# Substitutions in an antibody Fv modelled against an N-acetyltransferase domain-containing protein

Target, N-acetyltransferase domain-containing protein: MSTIKDNELLRQFETTTDNGLLTIEYAVQERKIFLTKLCAVENEAQENVDDFIKNVLEIAQEKKYKVVPTNTKIVSFFRKNKSYKDLLPPGIKI

Starting Fv, numbered sequentially along each chain: VH: EVQLVESGGGVVQPGGSLRLSCVASGFTFSDSNMNWVRQAPGKGLEWVAFVSRSGSQKYYAESVRGRFTISRDDSKNTVFLQMDSLRPEDTAIYYCAKVADFTGLTPGANVLEHWGQGTLVTVSS VL: QSALTQPASVSGSPGQSITISCTGTSSDVGGLKKVSWYRQHPGEAPKAIIFDVSKRPSGISNRFSGSKFGNTASLTISGLQAEDEADYYCAAHTRDYTLLFGGGTKVTVL

Folding the sequences together gives this model.
Amino acid sequence: MSTIKDNELLRQFETTTDNGLLTIEYAVQERKIFLTKLCAVENEAQENVDDFIKNVLEIAQEKKYKVVPTNTKIVSFFRKNKSYKDLLPPGIKI
Amino acid sequence: EVQLVESGGGVVQPGGSLRLSCVASGFTFSDSNMNWVRQAPGKGLEWVAFVSRSGSQKYYAESVRGRFTISRDDSKNTVFLQMDSLRPEDTAIYYCAKVADFTGLTPGANVLEHWGQGTLVTVSS
Amino acid sequence: QSALTQPASVSGSPGQSITISCTGTSSDVGGLKKVSWYRQHPGEAPKAIIFDVSKRPSGISNRFSGSKFGNTASLTISGLQAEDEADYYCAAHTRDYTLLFGGGTKVTVL
Repeated sequence: MSTIKDNELLRQFETTTDNGLLTIEYAVQERKIFLTKLCAVENEAQENVDDFIKNVLEIAQEKKYKVVPTNTKIVSFFRKNKSYKDLLPPGIKI
Repeated sequence: EVQLVESGGGVVQPGGSLRLSCVASGFTFSDSNMNWVRQAPGKGLEWVAFVSRSGSQKYYAESVRGRFTISRDDSKNTVFLQMDSLRPEDTAIYYCAKVADFTGLTPGANVLEHWGQGTLVTVSS
Repeated sequence: QSALTQPASVSGSPGQSITISCTGTSSDVGGLKKVSWYRQHPGEAPKAIIFDVSKRPSGISNRFSGSKFGNTASLTISGLQAEDEADYYCAAHTRDYTLLFGGGTKVTVL
């Protein structure tokens, strides 16, 4: 997995694995980052997807954003990895 | 009530310089990517330049690369276009445009939703 | 000069439907996955009417619809009205981090 690129023109985080490109599209409003669409090739390993989500959440934390996940795979990641739930805005329960 | 107001257009000789400004209001400027788009008289739209909300990513049309510089000052809610080495083919109305992250409450838009009224730049002898 | 090809003009009578095509002529326009459409009345700034191929911004009539097949995006205006007489532009991002507009289509209402 290559270094995470923040493509601000397309508003997506990008990384490349041996299987291809991984992207998470986002939108920003009032110090919240909405993680909306996750795209991966069909044969991408779940471990690579999880590592990508983890790294994106760490970038959001470093930038002091609260994270609003609207994609089901990212919601599932939060449910499985409760240590990240402090990134959610107050009042969001998953 | 999003407003974008361009200024700094005028008449200049070839080889001259101008600096355009676009003052924004009615939204959180620091959350928004910004663009300049131009339109020559009687012609179509031509994208000119992009600056990301962070200010760290800037992209230019090939026709202006090396001559134009986009920048932003978030403390003044203003995006700038510095235009150097101007040519007659740069004659156009220059629009400032805001990229939308949302349509209403729905995230995921990436469209030039709000445009200013434009400022005219004329490059002639 | 744009990698997005539009017809120069399209005309129709009031109440008819018309379709404006936008064809990518290069693989670097990403298969038109995120095409947008802009309408410009004379003397006015452009206004977004379609984004993400088929979605309408708030306040845009449902007479405007968008679609895509392969490398061709289409804007359809149903129930054509006099106020639809304008110039229409498609736009898409390239893989070289630029935004391209099509050459524009003048719509005339007969």

All structures and binding effects described here came from computation rather than measurement.

1. The substitutions were VH arginine 53 to tryptophan and VH valine 99 to proline. Arg53 had hydrogen-bonded to target Tyr65, and Val99 had grazed target Arg11. With both, the complex was predicted to be far less stable than with the starting design. No reliable pose emerged, leaving the cause unresolved.

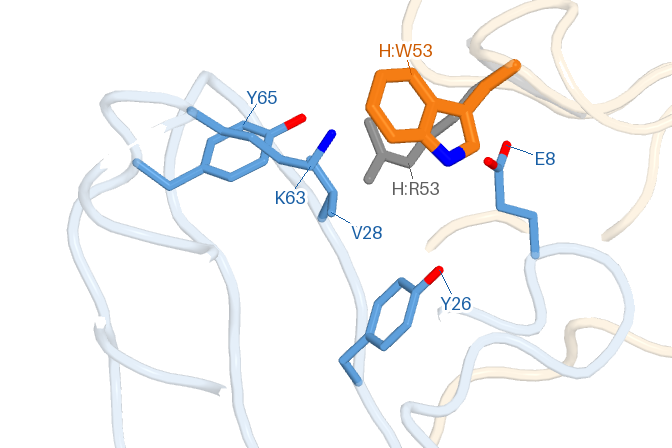
VH arginine 53 to tryptophan near target Glu8, Val28 and Tyr65, with the old side chain gray, the new one orange and target residues blue. Each close-up shows one of several predicted models, with close polar atoms joined by dashes; some don't hold up in repeat predictions, and the text doesn't count them.

2. VL lysine 34, which formed a salt bridge with target Glu25, was changed to tyrosine. The model estimated that this diminished binding. Tyr34 offered Glu25 only a neutral hydrogen bond, and VH Asp101 lost its salt bridge to target Arg11. Weaker charge pairing may have contributed in this background.

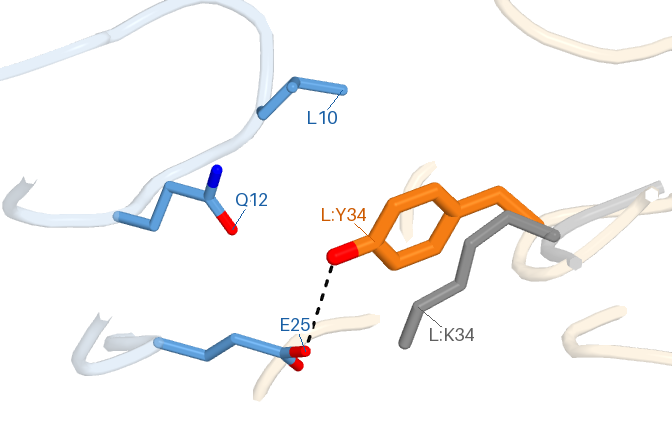
VL lysine 34 to tyrosine, with target Leu10, Gln12 and Glu25.

3. This variant combined VH arginine 53 to asparagine with VL histidine 93 to phenylalanine. Arg53 had bonded to target Tyr65, and His93 had rested against target Leu9 and Leu10. Better binding was predicted, making this the best design so far. Asn53 made only glancing contacts, Phe93 packed on Leu9, and VH Gly108 and Asn110 gained backbone hydrogen bonds with target Arg11 and Leu10, respectively. A nonpolar ring plausibly suited the leucine, although neither substitution was tested alone.

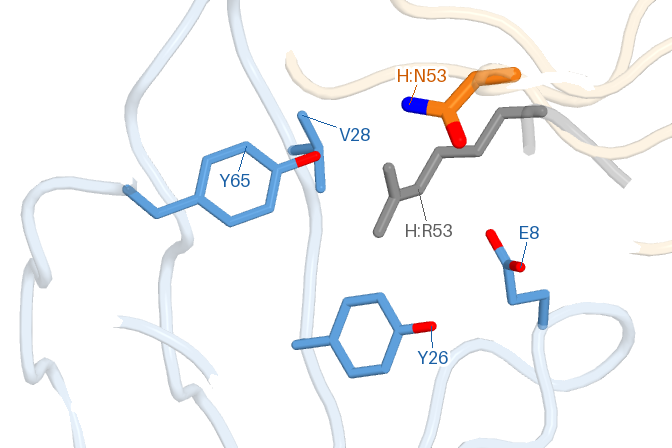
VH arginine 53 to asparagine, with target Glu8, Tyr26, Val28 and Tyr65.

4. VH serine 56 to threonine was paired with VL arginine 95 to lysine. Ser56 had hydrogen-bonded to target Glu8, while Arg95 had lain against target Leu10 and Leu21 and formed a salt bridge with Glu14. The complex was expected to be less stable than with the best design so far. Thr56 kept its bond, but Lys95 had no persistent contact, suggesting that positive charge could not replace arginine's reach and flat guanidinium group.

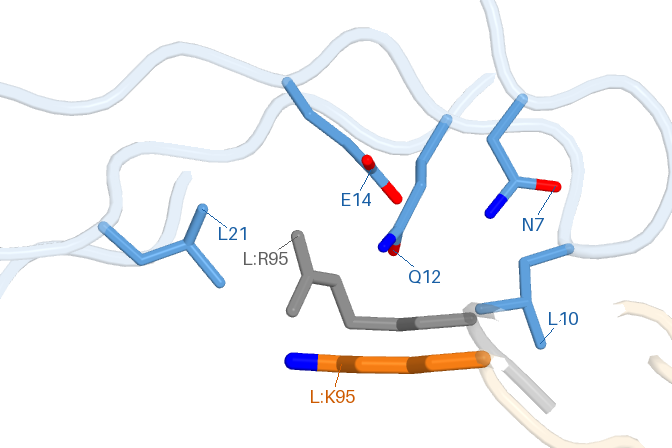
VL arginine 95 to lysine, with target Leu10, Glu14 and Leu21.

5. The substitutions were VH glycine 108 to phenylalanine and VL phenylalanine 93 to tyrosine. The Gly108 backbone had bonded to target Arg11, and Phe93 had contacted target Leu9. Estimated binding declined. Phe108 reached target Ala27, Phe34 and Thr36, and Tyr93 touched Leu9 and Leu10. However, the Arg11 bond disappeared and VH Phe102 left Ala27, so the added bulk may have displaced useful contacts.

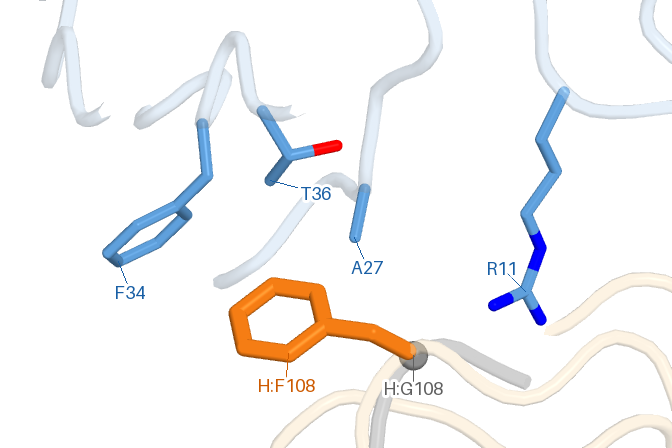
VH glycine 108 to phenylalanine, with target Arg11, Ala27, Phe34 and Thr36.

6. VH phenylalanine 102, which packed against target Ala27, Gln29 and Phe34, was changed to leucine. The prediction was better binding, and this became the best design so far, retaining VH Asn53 and VL Phe93. Leu102 touched the same residues, so contacts alone did not explain the gain. A smaller, branched side chain may have fitted this strand surface more comfortably.

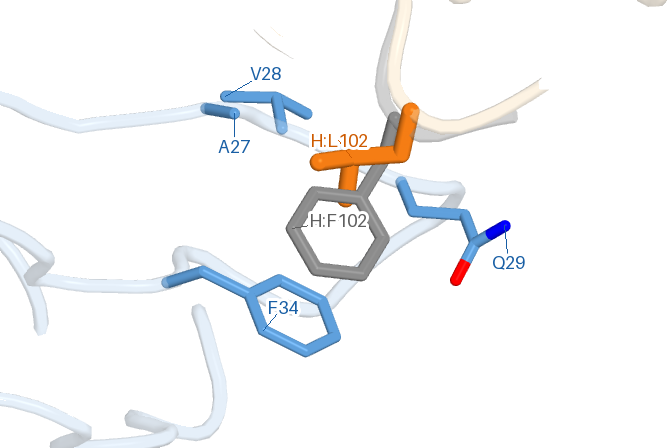
VH phenylalanine 102 to leucine, with target Ala27, Gln29 and Phe34.

7. VH serine 56 to valine accompanied VL tyrosine 97 to phenylalanine. Ser56 had hydrogen-bonded to target Glu8, and Tyr97 had packed on target Asn7. With this pair, the modelled complex was less stable. Phe97 preserved its packing, whereas Val56 only brushed Glu8. Removing a hydroxyl partner from that carboxylate was a plausible cause.

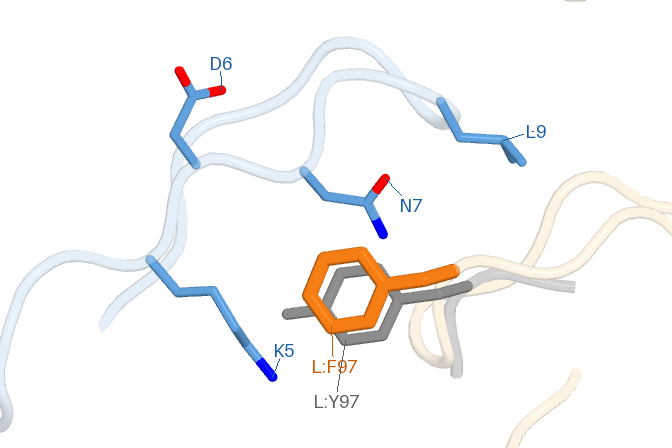
VL tyrosine 97 to phenylalanine, with target Lys5, Asn7 and Leu9.

8. VH aspartate 31 and VH aspartate 101 were each changed to tyrosine. Asp31 had contacted target Gln29 and bonded to the Glu30 backbone, while Asp101 had grazed target Arg11. The model estimated greatly diminished binding. Tyr31 packed on Glu30 without the hydrogen bond, Tyr101 remained marginal, and VH Gly108 lost its bond to Arg11. The rings apparently could not compensate for the lost polar contacts.

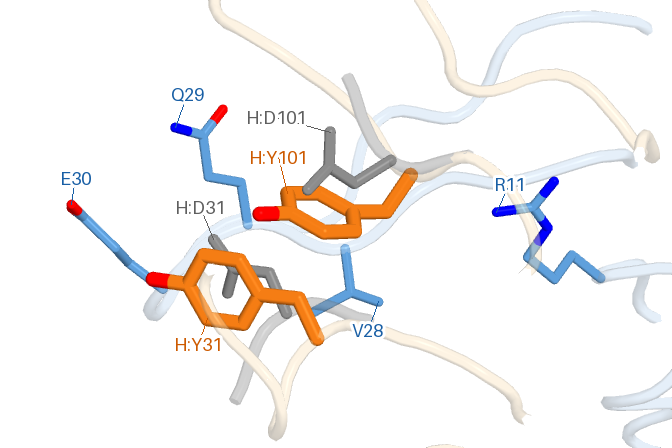
VH aspartate 31 to tyrosine and VH aspartate 101 to tyrosine, with target Arg11, Gln29 and Glu30.

9. VL lysine 34 to tyrosine was tested again, now in the background of variant 6, where Lys34 still paired with target Glu25. Binding was predicted to be about the same. Tyr34 hydrogen-bonded to Glu25 and packed on target Leu10, while VL Lys33 took over the salt bridge. That compensation may explain the difference from variant 2. Lys34 was retained.

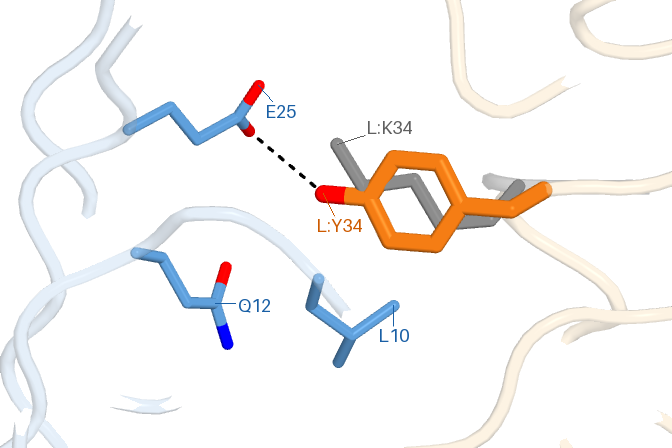
VL lysine 34 to tyrosine, with target Leu10, Gln12 and Glu25.

10. VH serine 52, which packed against and hydrogen-bonded to target Glu8, was changed to proline. The complex was expected to be about as stable as before. Pro52 kept the packing only, and VH Gln57 lost its bonds to target Asp6 and Glu8. New bonds from VH Ser54 and Tyr59 to Glu8 perhaps offset these losses. Ser52 was retained.

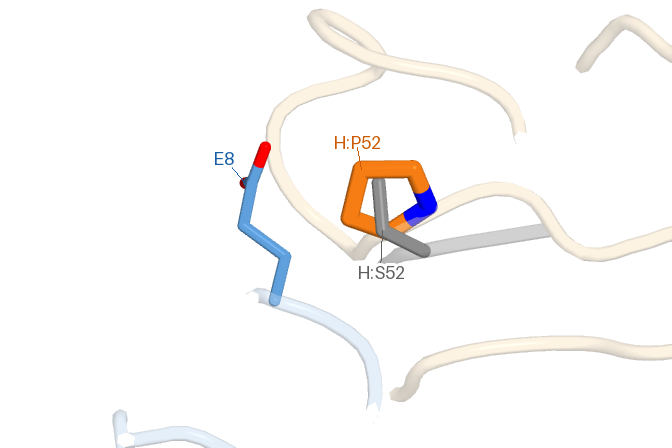
VH serine 52 to proline, with target Glu8.

11. This variant combined VH serine 54 to tyrosine with VH valine 99 to glutamine. The old residues had only skimmed target Glu8 and Arg11, respectively. The model estimated improved binding, and this became the best design so far. Tyr54 packed against target Val28, Arg31 and Tyr65 and bonded to the Glu30 and Arg31 backbone, while Gln99 bonded to the target Leu9 backbone. VH Gln57 lost its hydrogen bonds. Longer side chains with polar ends probably reached underused surface, although their separate contributions were unknown.

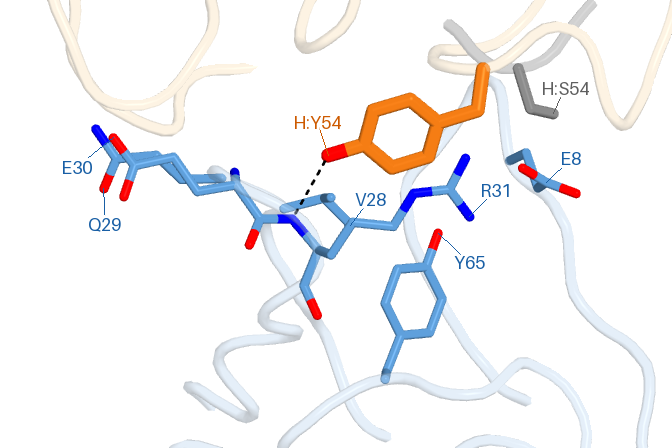
VH serine 54 to tyrosine, with target Val28, Glu30, Arg31 and Tyr65.

12. VH threonine 103, in marginal contact with target Gln29, was changed to alanine. The predicted result was essentially no change in binding. Ala103 made no lasting contact, suggesting that this position contributed little. Thr103 was retained.

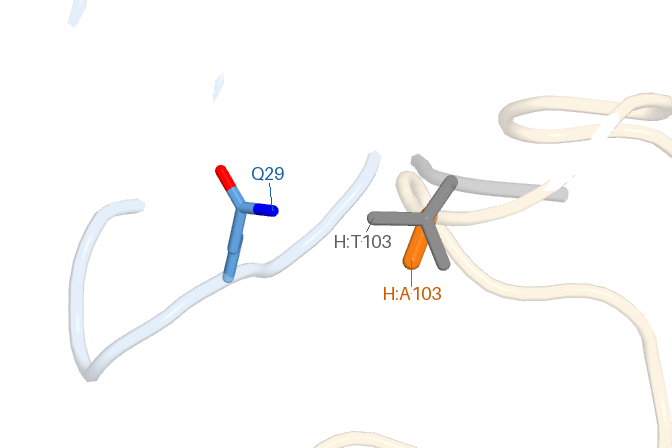
VH threonine 103 to alanine, with target Gln29.

13. VH glutamine 99 to aspartate was paired with VL phenylalanine 93 to histidine. Gln99 had bonded to the target Leu9 backbone, and Phe93 had packed on the same residue. The complex was predicted to be far less stable, and no dependable pose was found. Because the starting design had accommodated His93, suspicion fell on Asp99, which is shorter than glutamine and ordinarily cannot donate a side-chain hydrogen bond.

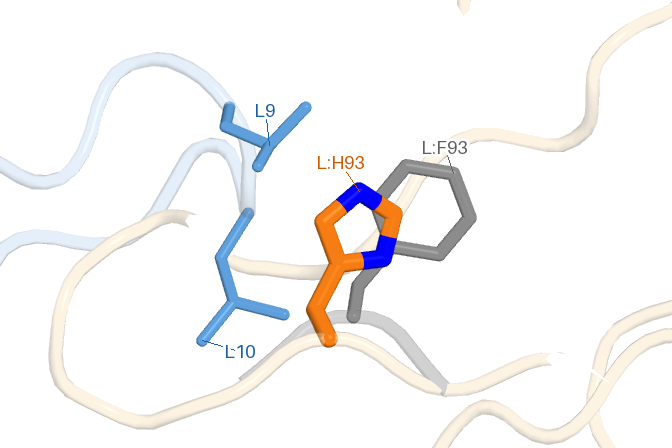
VL phenylalanine 93 to histidine near target Leu9 and Leu10, with the variant laid onto the earlier design's pose.

14. The substitutions were VH aspartate 31 to leucine and VH tyrosine 54 to glutamate. Asp31 had engaged target Gln29 and Glu30, and Tyr54 had contacted target Val28, Glu30, Arg31 and Tyr65. Estimated binding fell sharply. Leu31 scarcely reached Glu30, and VH Ser52 and Ser56 lost their bonds to target Glu8. Glu54 formed a salt bridge with Arg31 and bonded to Tyr65, apparently too little to replace the lost packing and hydrogen bonds.

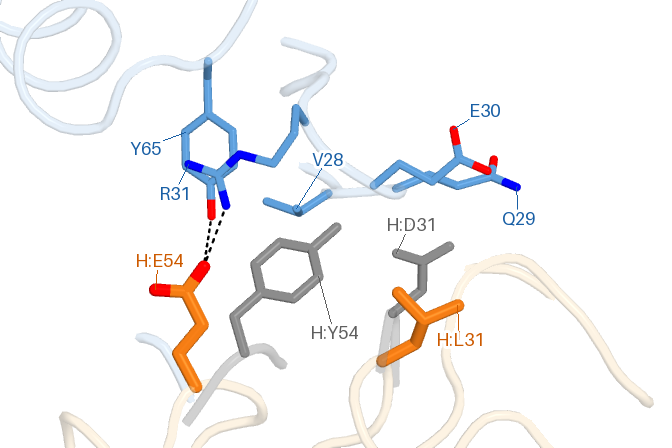
VH tyrosine 54 to glutamate and VH aspartate 31 to leucine, with target Val28, Glu30, Arg31 and Tyr65.

15. VH leucine 102 to tryptophan accompanied VL arginine 95 to tyrosine. Leu102 had packed on target Ala27, Gln29 and Phe34, and Arg95 on target Leu21 and its salt-bridge partner Glu14. Much worse binding was predicted. Both rings kept the packing, and Tyr95 added target Leu10, but the salt bridge was gone. Its loss, crowding by Trp102, or both could have been responsible.

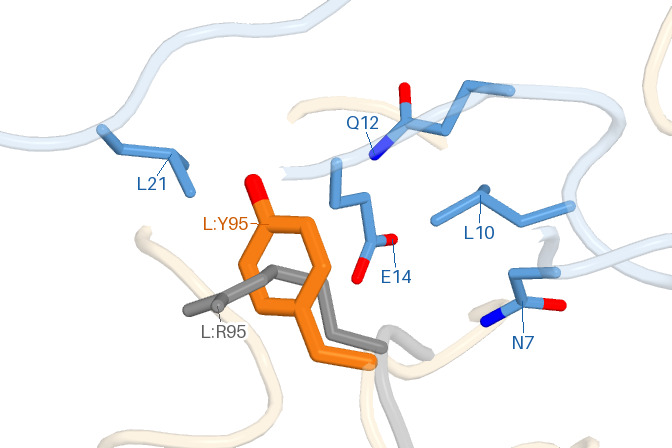
VL arginine 95 to tyrosine, with target Leu10, Glu14 and Leu21.

16. VH phenylalanine 50, which lay against target Glu8 and Leu9, was changed to isoleucine. With this substitution, the complex was expected to be far less stable. The pose became uncertain, so new contacts could not be assigned. Hydrophobicity alone seemed insufficient, and the broad ring may have supported this target loop.

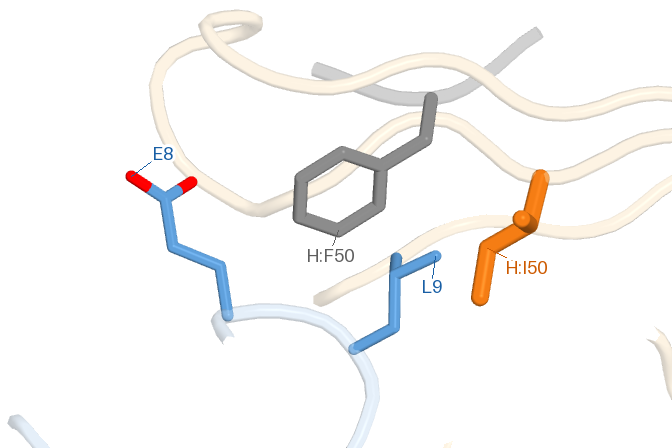
VH phenylalanine 50 to isoleucine, with target Glu8 and Leu9.

17. VH aspartate 31 to asparagine was combined with VH leucine 102 to tryptophan. Asp31 had engaged target Gln29 and the Glu30 backbone, and Leu102 had covered target Ala27, Gln29 and Phe34. The model estimated diminished binding. Asn31 had no steady contact, Trp102 left Ala27, and VH Asn53 and Tyr54 no longer packed on target Val28. Either the missing carboxylate or the larger ring may have shifted this part of the interface.

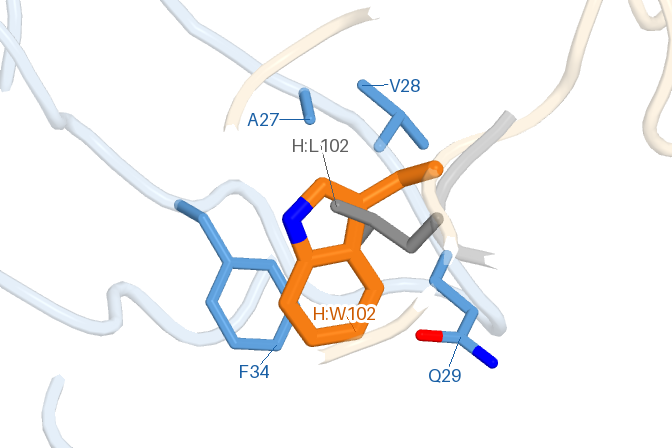
VH leucine 102 to tryptophan, with target Ala27, Val28, Gln29 and Phe34.

Variant 11 was the best design overall, with a confidently modelled interface and far better predicted binding than the start. It carried VH Asn53, Tyr54, Gln99 and Leu102, and VL Phe93.

Final Fv: VH: EVQLVESGGGVVQPGGSLRLSCVASGFTFSDSNMNWVRQAPGKGLEWVAFVSNYGSQKYYAESVRGRFTISRDDSKNTVFLQMDSLRPEDTAIYYCAKQADLTGLTPGANVLEHWGQGTLVTVSS VL: QSALTQPASVSGSPGQSITISCTGTSSDVGGLKKVSWYRQHPGEAPKAIIFDVSKRPSGISNRFSGSKFGNTASLTISGLQAEDEADYYCAAFTRDYTLLFGGGTKVTVL

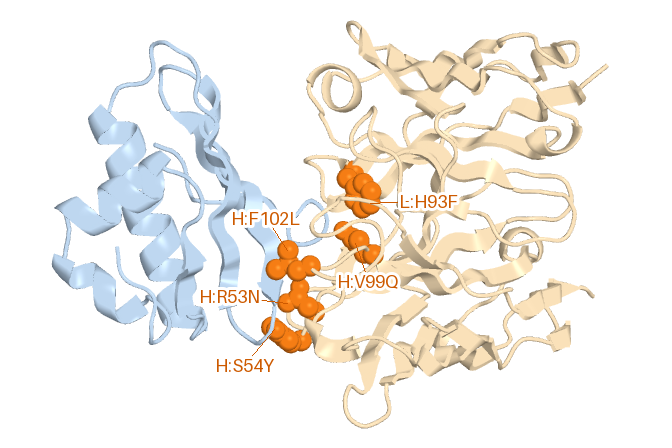
The final complex, with the target pale blue, the binder pale orange and side chains differing from the start as orange spheres.

Around target Glu8 to Arg11, the predictions favored aromatic packing from VH Phe50 and VL Phe93, a small hydroxyl residue at VH 56, and backbone hydrogen bonding involving VH Gln99, Ala100, Ala109 and Asn110. Around target Ala27 to Phe34, they favored a medium-sized aliphatic residue at VH 102, aspartate at VH 31, and a hydrogen-bonding ring at VH 54 beside the modest Asn53. Target Glu14 was best served by arginine at VL 95, and target Glu25 by a nearby VL lysine. VH 52 and 103 each tolerated the replacement tried.

The predictions argued against isoleucine at VH 50 and, less certainly because these came in pairs, against large rings at VH 53, 102 or 108, proline or aspartate at VH 99, glutamate at VH 54, and replacing VH Asp31 or VL Arg95. Added bulk was favored where it reached unused surface, and tended to be disfavored where it displaced an established polar contact.